# Design review: an antibody Fv against the gyrase inhibitor ParE

## The starting design and how it sits

The target is ParE from Gammaproteobacteria, the toxin half of a toxin-antitoxin pair; the sequence shown may be one domain of it. The binder is an antibody Fv with two chains, VH and VL, each numbered sequentially from its first residue.

Target sequence: MGKLYKLTRDAEKDLREVARYTLSSWGASTLKTYRKGLVKTFNDLSGNKSVGRHFSRRFPQLLVTRYRYHYIFYVVDTAEKPVVIGMIHEKRDMVNHLAERLS

Starting design: VH: EVQLVESGGGVVQPGRSLRLSCAASGFTSNGGASHWVRQAPGKGPEWVAVINQRYGYKHSADSVKGRFTISRDNSFNTLYLQMNSLGPEDTAVYYCARYNSVVTSSGDLTVRYFWGQGTLVTVSS VL: QSVLTQPPSVSGAPGQRVTISCTGSSSYMGDGSSVHWYQQLPGRAPKLLIFDNNKRPSGVPDRFSGSKSGTSASLAITGLQTEDEAYYYCQSSNIYTGTTVFGGGTKVTVL

Structure prediction before any mutation:
């Protein structure tokens, strides 16, 4: 329950949008599977299990990783607890989508 | 036993340089951020710089940007602070601080913070 | 003057509860941020008391607790004891840049 990571309100909103789209497009069984993999991906952000790549020199703590069709944007604070700030579908414009959240 | 020991402090003239060292021992993990924090006489702590080698970033406070550089020697688990162009406003006790994160057997992340006892830097006016 | 605002002092009798507030802008205290609390006894280095808003390190008594709501955080000390007389500092960071700030400190006086 958030022991290994945090989500911002924007990230929670993104998750709800992904869940709604997945359910309406592919049904509950697909959503359940996607959610399990996503939670595992979030848990793997902490400790020594996974390290995303840097997204921007302007925001040196900002990291990006991928789960299936989505990029996951996160930061690692001083306590090394990952904070997920957003999820963006791989076909979307990452720069424009994040600009308002990063300003 | 986990220990952080700062060294390299002393009395210097304005405009001079010093390099502080922080030796770490007893840590079970290479992960985590390492910090320098200073405390001027009679004042509260002021953060100076951070380095996180696992995620490959470092950052320093605006008050020291361009003058101080944080670095770390992975082979000897030693943290450094190179301090150039020192002025009287840099007089303080300098602490290194590091946290150690561990994933427990239950899957929880736990974090322990450690601070050294500090090393005094005095910049004579 | 401090980026994070704390009251300069609080006091209480032994056994009582005191609270220390810490407030700041959303840049440091906003969504996703973590607030840490430090105790500093005279002549000693600061000691971590609460991390990640409300978590206690091993060896810190359970009479110390923390919370965060919006851009405000609070440290509570229940069952106040004479050894709790010290300075207490909150600390947070801008999660995007890593810039880290401390509050100005609060002196807790017992009696």
């Amino acid at each position: 329950m958030g022991k290994l990571y945090k989500l911002t309100r924007d990230a929670e909103k993104d998750l709800r949008e992904v869940a709604r789209y997945t359910l309406s497009s592919w049904g509950a069984s697909t959503l359940k599977t996607y959610r399990k993999g996503l939670v595992k991906t979030f848990n793997d952000l902490s400790g020594n299990k996974s390290v995303g790549r840097h997204f921007s020199r302007r925001f040196p703590q900002l990291l990006v990783t991928r789960y299936r069709y989505h990029y996951i944007f996160y930061v690692v604070d001083t306590a090394e607890k990952p904070v997920v700030i957003g999820m963006i579908h791989e076909k979307r414009d990452m720069v424009n989508h994040l600009a308002e959240r990063l300003s | 036993e986990v220990q952080l020991v700062e060294s390299g402090g002393g009395v210097v003239q304005p405009g001079r340089s010093l390099r502080l060292s922080c030796a770490a021992s007893g840590f079970t993990s290479n992960g985590g951020a390492s910090h320098w924090v200073r405390q001027a006489p009679g004042k509260g702590p002021e953060w100076v710089a951070v380095i996180n080698q696992r995620y490959g970033y470092k950052h320093s406070a605006d008050s020291v940007k361009g003058r101080f550089t944080i670095s770390r020697d992975n082979s000897f688990n030693t943290l450094y602070l190179q301090m150039n162009s020192l002025g009287p406003e840099d007089t303080a006790v300098y602490y290194c601080a590091r946290y150690n994160s561990v994933v427990t057997s239950s899957g929880d992340l736990t974090v322990r913070y450690f601070w050294g006892q500090g090393t005094l830097v005095t910049v004579s006016s | 003057q401090s980026v994070l605002t704390q009251p300069p002092s609080v006091s209480g009798a032994p056994g009582q509860r005191v609270t220390i507030s810490c407030t700041g802008s959303s840049s440091y205290m906003g969504d996703g941020s973590s607030v840490h609390w430090y105790q500093q006894l005279p002549g000693r280095a600061p000691k971590l008391l609460i991390f990640d808003n409300n978590k206690r390190p091993s060896g810190v008594p359970d009479r110390f607790s923390g919370s965060k709501s919006g851009t405000s955080a609070s440290l509570a000390i229940t069952g106040l004891q004479t050894e709790d007389e010290a300075y207490y500092y909150c600390q947070s960071s801008n999660i995007y840049t890593g810039t880290t700030v401390f509050g100005g400190g609060t002196k807790v006086t017992v009696l």

Every structure here is modelled, and every reported effect on binding rests on a computed interface score, not an experiment. Whether any of these designs really binds is unknown.

In the starting model, both chains sit on the target strand that carries Val75, Val76, Glu80 and Lys81, and on the loops around it. On the VH side, Arg54 forms a salt bridge with target Glu80, Tyr55 packs on target Leu63 and Val76, and Tyr57 and Tyr99 add further contacts. On the VL side, Asp31 reaches target Arg9, Asp52 pairs with target Lys6 and Lys81, and Ile95 and Tyr96 supply greasy contact. Each design below is compared with the parent sequence, meaning the best design so far.

## 1. VL Ser93Asp

Flag on Ser93Asp: possible affinity loss, and a large one by prediction. The parent sequence stays as it is. Ser93 lies in CDR-L3 and only brushes target Thr78. With Asp in its place the model no longer settles on a trustworthy arrangement, so there are no new contacts to read. The larger, charged side chain may simply not suit a spot that held a small one.

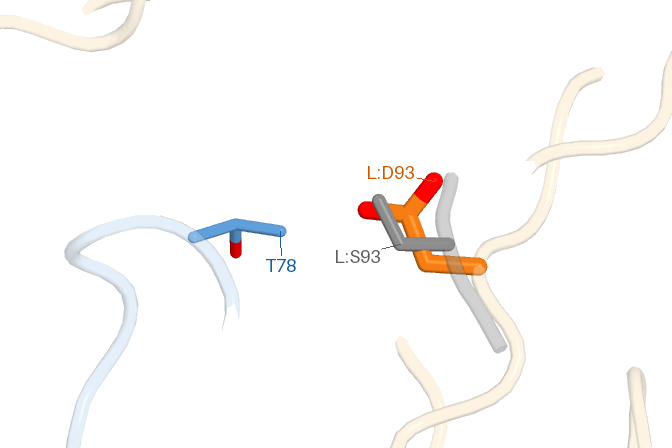
VL Ser93Asp beside target Thr78, with the old side chain in gray, the new one in orange and the target in blue. Only one of the repeated predictions is pictured each time, with dashes for its possible hydrogen bonds; the description keeps to bonds found in a majority of the models.

## 2. VL Gly98Pro

Honestly, the Gly98Pro mutant looks like a step backward in predicted affinity, and it is not kept. Gly98, also in CDR-L3, uses its backbone to hydrogen-bond target Gln61. The Pro version gives no dependable pose. Proline is bulkier and stiffer than glycine, which probably disturbs this backbone contact.

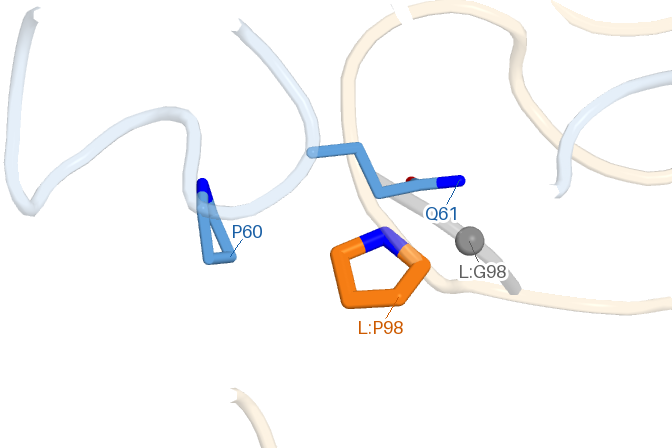
VL Gly98Pro, shown with target Pro60 and Gln61.

## 3. VL Ser93Ile

Following Ser93Ile, this binder is predicted to bind the target much more weakly, so the parent sequence is unchanged. This is the same CDR-L3 position as in the first design, next to target Thr78, now with a greasy side chain instead of a charged one. Again the predicted complex is too uncertain to interpret. Asp and Ile share little except being larger than Ser, so size is the likelier common problem.

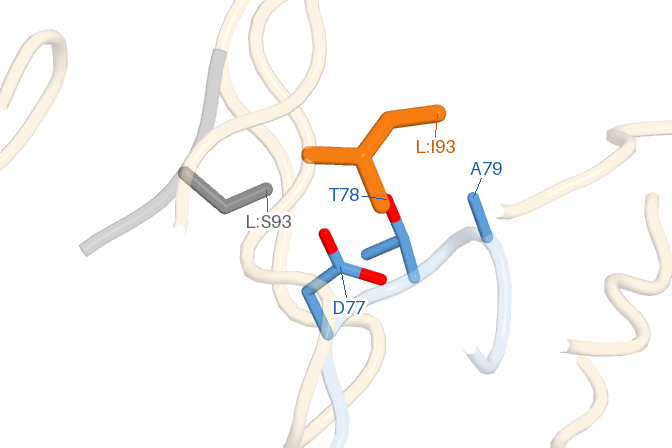
VL Ser93Ile laid onto the earlier design's pose, near target Asp77, Thr78 and Ala79.

## 4. VL Asn53Asp

Asn53Asp seems to enhance affinity, by a plain margin in the prediction, and it becomes part of the parent sequence. In CDR-L2, Asn53 has only slight contact with target Lys6; Asp53 forms a salt bridge with it. Swapping a neutral side chain for a negative one opposite a lysine is a sensible explanation. The gain comes even though VH Tyr57 loses its hydrogen bond to target Gln61.

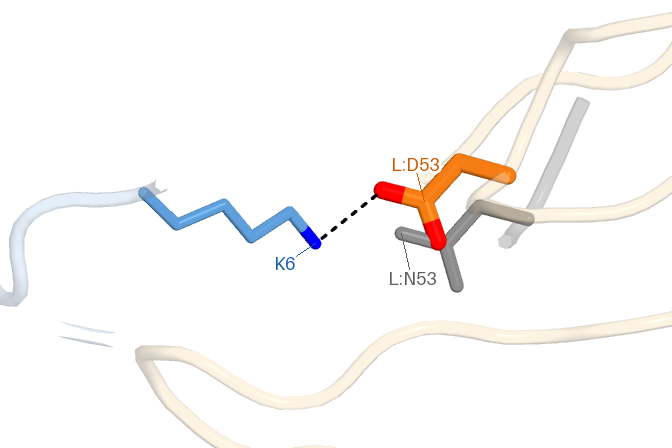
VL Asn53Asp facing target Lys6.

## 5. VH Tyr57Gln

Flag on Tyr57Gln: possible affinity loss, plain in the prediction, and the edit is dropped. Tyr57 sits in CDR-H2 and packs on target Gln61. Gln57 moves its contact to target Pro60, packing there and hydrogen-bonding its backbone. The new hydrogen bond does not appear to repay the loss of the broad aromatic ring.

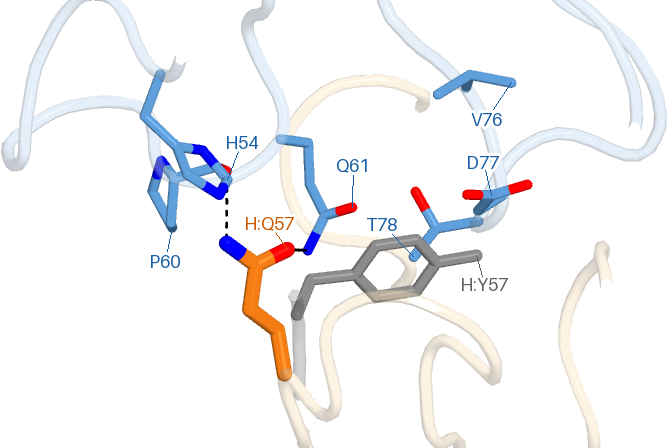
VH Tyr57Gln among target His54, Pro60, Gln61, Val76, Asp77 and Thr78.

## 6. VH Ser101Arg with VL Ser93His

Honestly, the Ser101Arg and Ser93His double mutant looks like a large step backward in predicted affinity, and neither edit is carried forward. In the parent sequence, VH Ser101 in CDR-H3 grazes target Glu80, and VL Ser93 grazes target Thr78. With both changed, no reliable pose emerges. The pair cannot be separated here, though His is a third bulkier replacement at VL position 93.

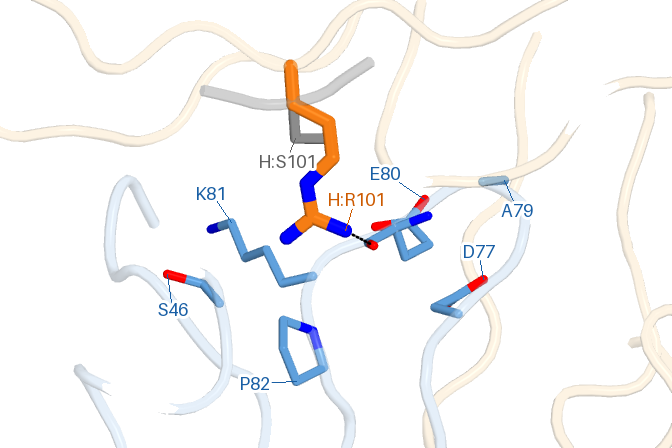
VH Ser101Arg, with target Ser46, Asp77, Ala79, Glu80, Lys81 and Pro82.

## 7. VL Ser34His

Following Ser34His, this binder is predicted to bind the target far more weakly, and the parent sequence stands. Ser34, in CDR-L1, hydrogen-bonds both target Lys6 and target Asp77. The model places the His version without confidence, so the fate of those bonds is unclear. The much larger ring may not fit where a small hydroxyl side chain did.

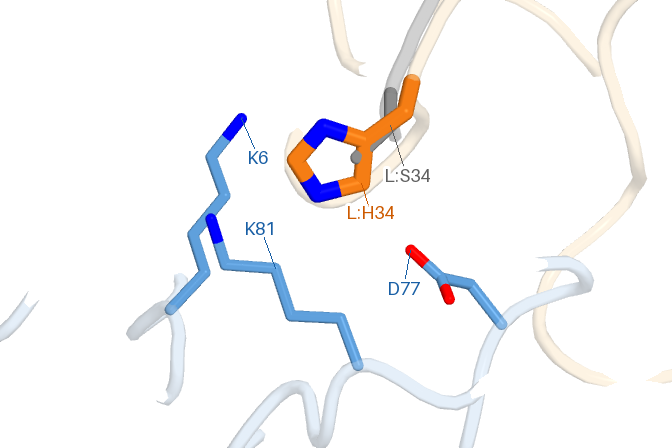
VL Ser34His near target Lys6, Asp77 and Lys81.

## 8. VH Tyr57Leu

Tyr57Leu seems to diminish affinity, and the predicted drop is large; the edit is not kept. This returns to the CDR-H2 tyrosine that packs on target Gln61. Leu57 packs on target His54 and Pro60 instead. Leu is greasy and Gln is polar, yet both lose the contact with Gln61 and both score worse, which suggests that the aromatic ring itself matters here.

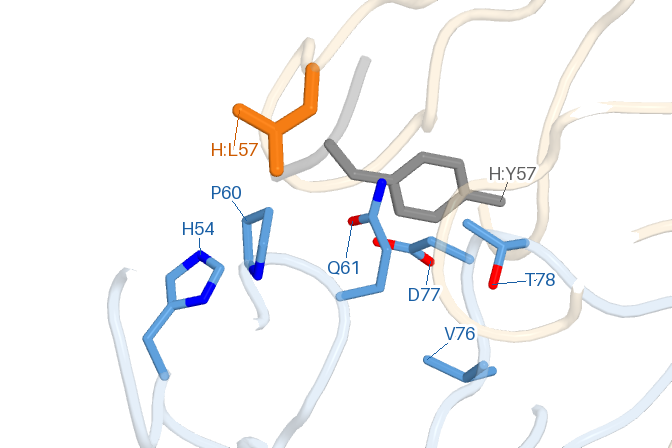
VH Tyr57Leu among target His54, Pro60, Gln61, Val76, Asp77 and Thr78.

## 9. VH Asp108Tyr

Flag on Asp108Tyr: possible no-op for affinity, as the prediction barely moves. The parent sequence is retained. Asp108, in CDR-H3, makes only slight contact with target Met1 in the current parent. Tyr108 packs on target Met1 and Gly2, and VH Val103 gains packing on target Ser46, but VH Leu109 loses its packing on target Leu4. The gains and the loss may roughly cancel.

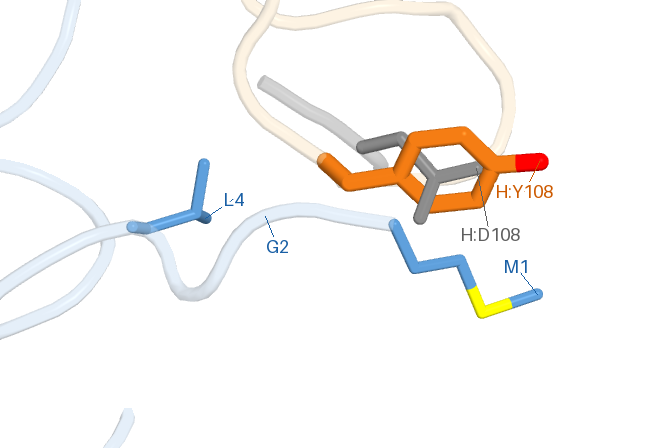
VH Asp108Tyr by target Met1, Gly2 and Leu4.

## 10. VL Gly32Ala

Honestly, the Gly32Ala mutant looks like a step backward in predicted affinity, and it is set aside. Gly32 in CDR-L1 lies lightly against target Lys6, Thr8 and Val83. Ala32 packs on Thr8, but its neighbor, VL Asp31, gives up its own packing on that residue. Even one added methyl group seems to trade one contact for another rather than add to the total.

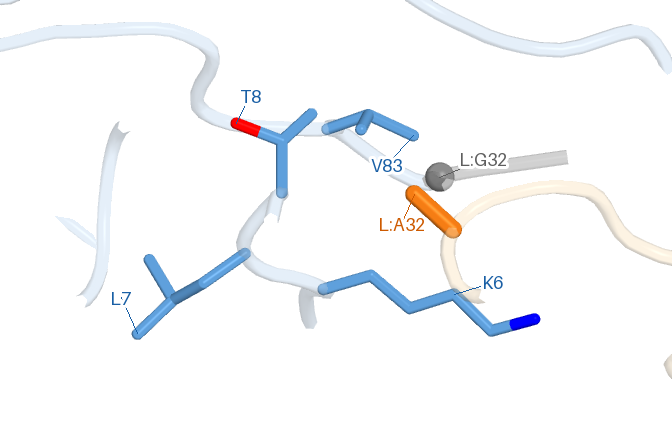
VL Gly32Ala near target Lys6, Leu7, Thr8 and Val83.

## 11. VH Gly56Asn with VH Ser101Arg

Following Gly56Asn and Ser101Arg together, this binder is predicted to bind the target more strongly, and both edits join the parent sequence. In CDR-H2, Gly56 has no steady contact and Asn56 only skims target His54. In CDR-H3, Ser101 grazes target Glu80, whereas Arg101 packs on Glu80 and Lys81 and hydrogen-bonds the backbone of target Ala79. VL Ser93 also gains a hydrogen bond to target Thr78.

Arg101 makes most of the new contact, but the edits were not tested apart, so the credit stays shared. Ser101Arg also appeared in the sixth design, beside Ser93His; its presence here makes the His the likelier source of that earlier trouble, without proving it.

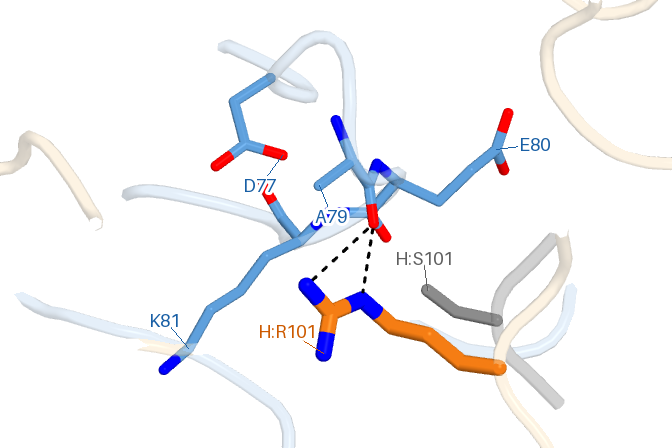
VH Ser101Arg with target Asp77, Ala79, Glu80 and Lys81.

## 12. VL Ile95His

Ile95His seems to diminish affinity, with a large predicted loss, and the parent sequence is left alone. Ile95 in CDR-L3 packs on target Val75 and hydrogen-bonds target Gln61 through its backbone. No confident arrangement is found for His95. A polar ring is probably a poorer partner for valine than a greasy side chain.

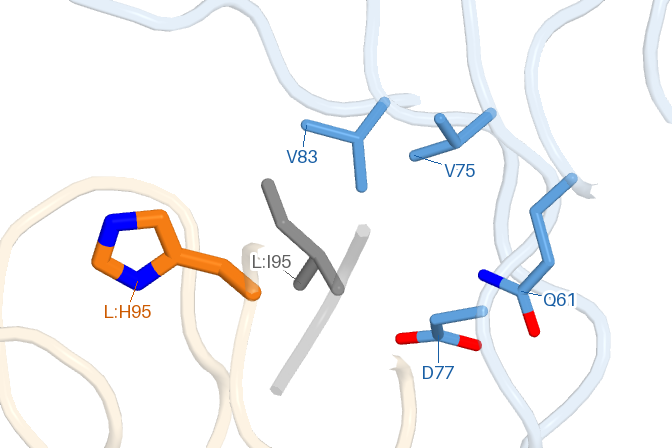
VL Ile95His laid onto the earlier design's pose, near target Gln61, Val75, Asp77 and Val83.

## 13. VH Asn56His with VH Tyr99Asn

Flag on Asn56His with Tyr99Asn: possible affinity loss, plain in the prediction, and neither edit is kept. His56 touches target His54 as lightly as Asn56 did. In CDR-H3, Tyr99 packs on target Ala79, while Asn99 hydrogen-bonds the backbone of target Thr78 instead. VL Tyr96 gains packing on target Phe59, but VL Ser93 loses its hydrogen bond to Thr78. The contacts change more at position 99, yet the two edits came together and the cause stays open.

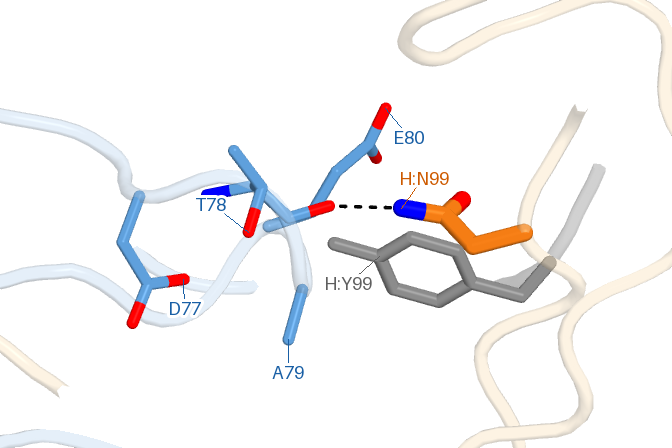
VH Tyr99Asn near target Asp77, Thr78, Ala79 and Glu80.

## 14. VH Ala33Lys

Honestly, the Ala33Lys mutant looks like a step backward in predicted affinity, so Ala33 stays. This CDR-H1 residue hydrogen-bonds target Glu80 through its backbone, and Lys33 keeps that bond. Its side chain adds hydrogen bonds to the backbone of target Val76 and Asp77. Meanwhile VH Arg54 loses packing on target Asn48, and VL Asp52 loses packing on target Lys81. The long side chain may cost its neighbors more than it gains.

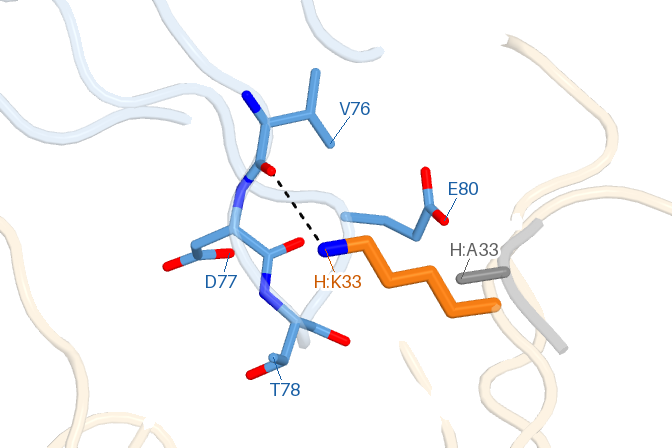
VH Ala33Lys with target Val76, Asp77, Thr78 and Glu80.

## 15. VH His35Phe

Following His35Phe, this binder is predicted to bind the target far more weakly, and the edit is rejected. His35 in CDR-H1 hydrogen-bonds the backbone of target Thr78. Phe35, which cannot make such a bond with its side chain, has no steady contact. VH Arg101 also loses its bond to Ala79 and its packing on Lys81, and VL Ser93 loses its bond to Thr78. New packing of VH Tyr55 on target Glu80 does not seem to compensate.

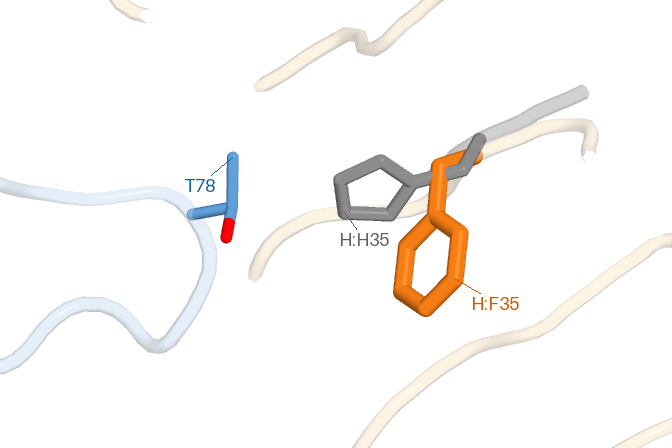
VH His35Phe beside target Thr78.

## 16. VL Lys55Asn

Lys55Asn seems to enhance affinity, plainly so in the prediction, and it enters the parent sequence. Lys55 in CDR-L2 sits close to target Lys81, positive against positive. Asn55 makes no steady contact of its own, so relief from that repulsion is the likeliest benefit. Elsewhere, VH Arg54 regains its salt bridge with target Glu80, VL Gly98 regains its backbone bond to Gln61, and VL Thr100 hydrogen-bonds target Thr78.

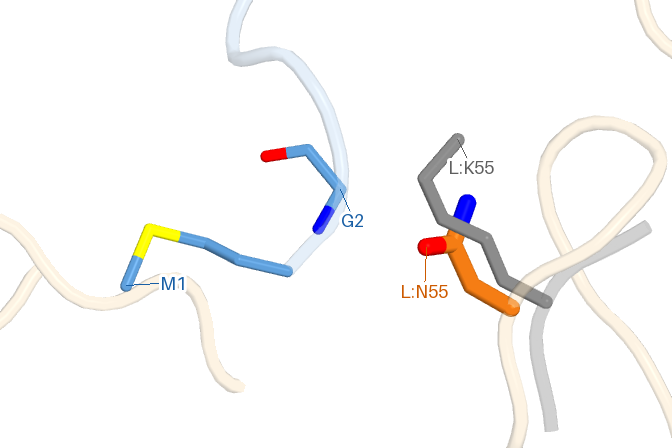
VL Lys55Asn, drawn with target Met1 and Gly2.

## 17. VH Arg101Lys

Flag on Arg101Lys: possible affinity loss, plain in the prediction, and Arg101 is retained. Lys101 still packs on target Glu80 and hydrogen-bonds the backbone of Ser46 and Glu80, but it loses the bond to Ala79 and the packing on Lys81. VH His35 and Leu109 also lose contacts, with Thr78 and Leu4. Positive charge alone does not seem to replace what arginine does here.

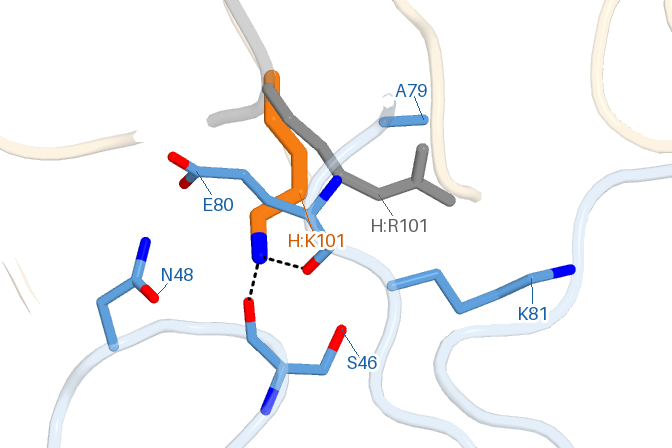
VH Arg101Lys among target Ser46, Asn48, Ala79, Glu80 and Lys81.

## The best design

The best design is the parent sequence with VL Asn53Asp and Lys55Asn, and VH Gly56Asn and Ser101Arg. It is predicted to bind far better than the start, with a confident modelled interface.

Final design: VH: EVQLVESGGGVVQPGRSLRLSCAASGFTSNGGASHWVRQAPGKGPEWVAVINQRYNYKHSADSVKGRFTISRDNSFNTLYLQMNSLGPEDTAVYYCARYNRVVTSSGDLTVRYFWGQGTLVTVSS VL: QSVLTQPPSVSGAPGQRVTISCTGSSSYMGDGSSVHWYQQLPGRAPKLLIFDDNNRPSGVPDRFSGSKSGTSASLAITGLQTEDEAYYYCQSSNIYTGTTVFGGGTKVTVL

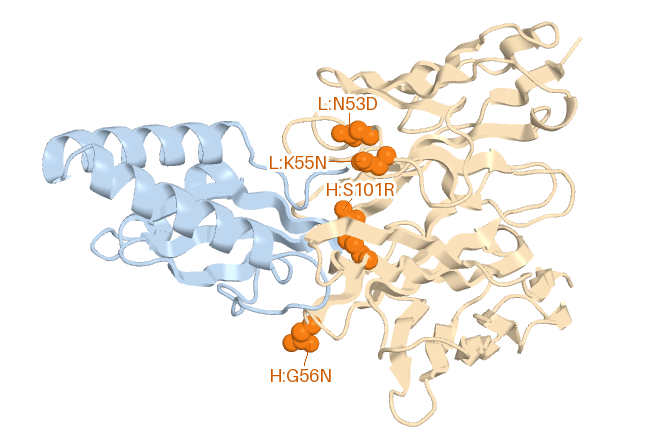
The whole final complex, with the target in pale blue, the binder in pale orange and the changed side chains as orange spheres.

## What this target wants from a binder

The predictions favor matching charge on the VL side. Target Lys6 and Lys81 call for acids, supplied by Asp53 and Asp52, and a lysine at VL position 55 is best avoided. On the VH side, target Glu80 draws Arg54 and Arg101. At position 101 arginine is favored over lysine, though its gain over serine came together with Asn56.

Aromatic and greasy residues carry the middle. VH position 57 favors tyrosine over both glutamine and leucine, and VL position 95 favors isoleucine over histidine. VH Tyr99 is probably worth keeping, but it was only changed alongside another edit.

Small residues matter where the chains lie close to the target. VL position 93 favors serine: Asp and Ile each scored far worse, as did His in a pair. Ser34, Gly32 and Gly98 in VL, and Ala33 in VH, are also best left small. VH His35 should keep its polar contact with Thr78. VH position 108 looks tolerant, which makes it a reasonable place to explore next.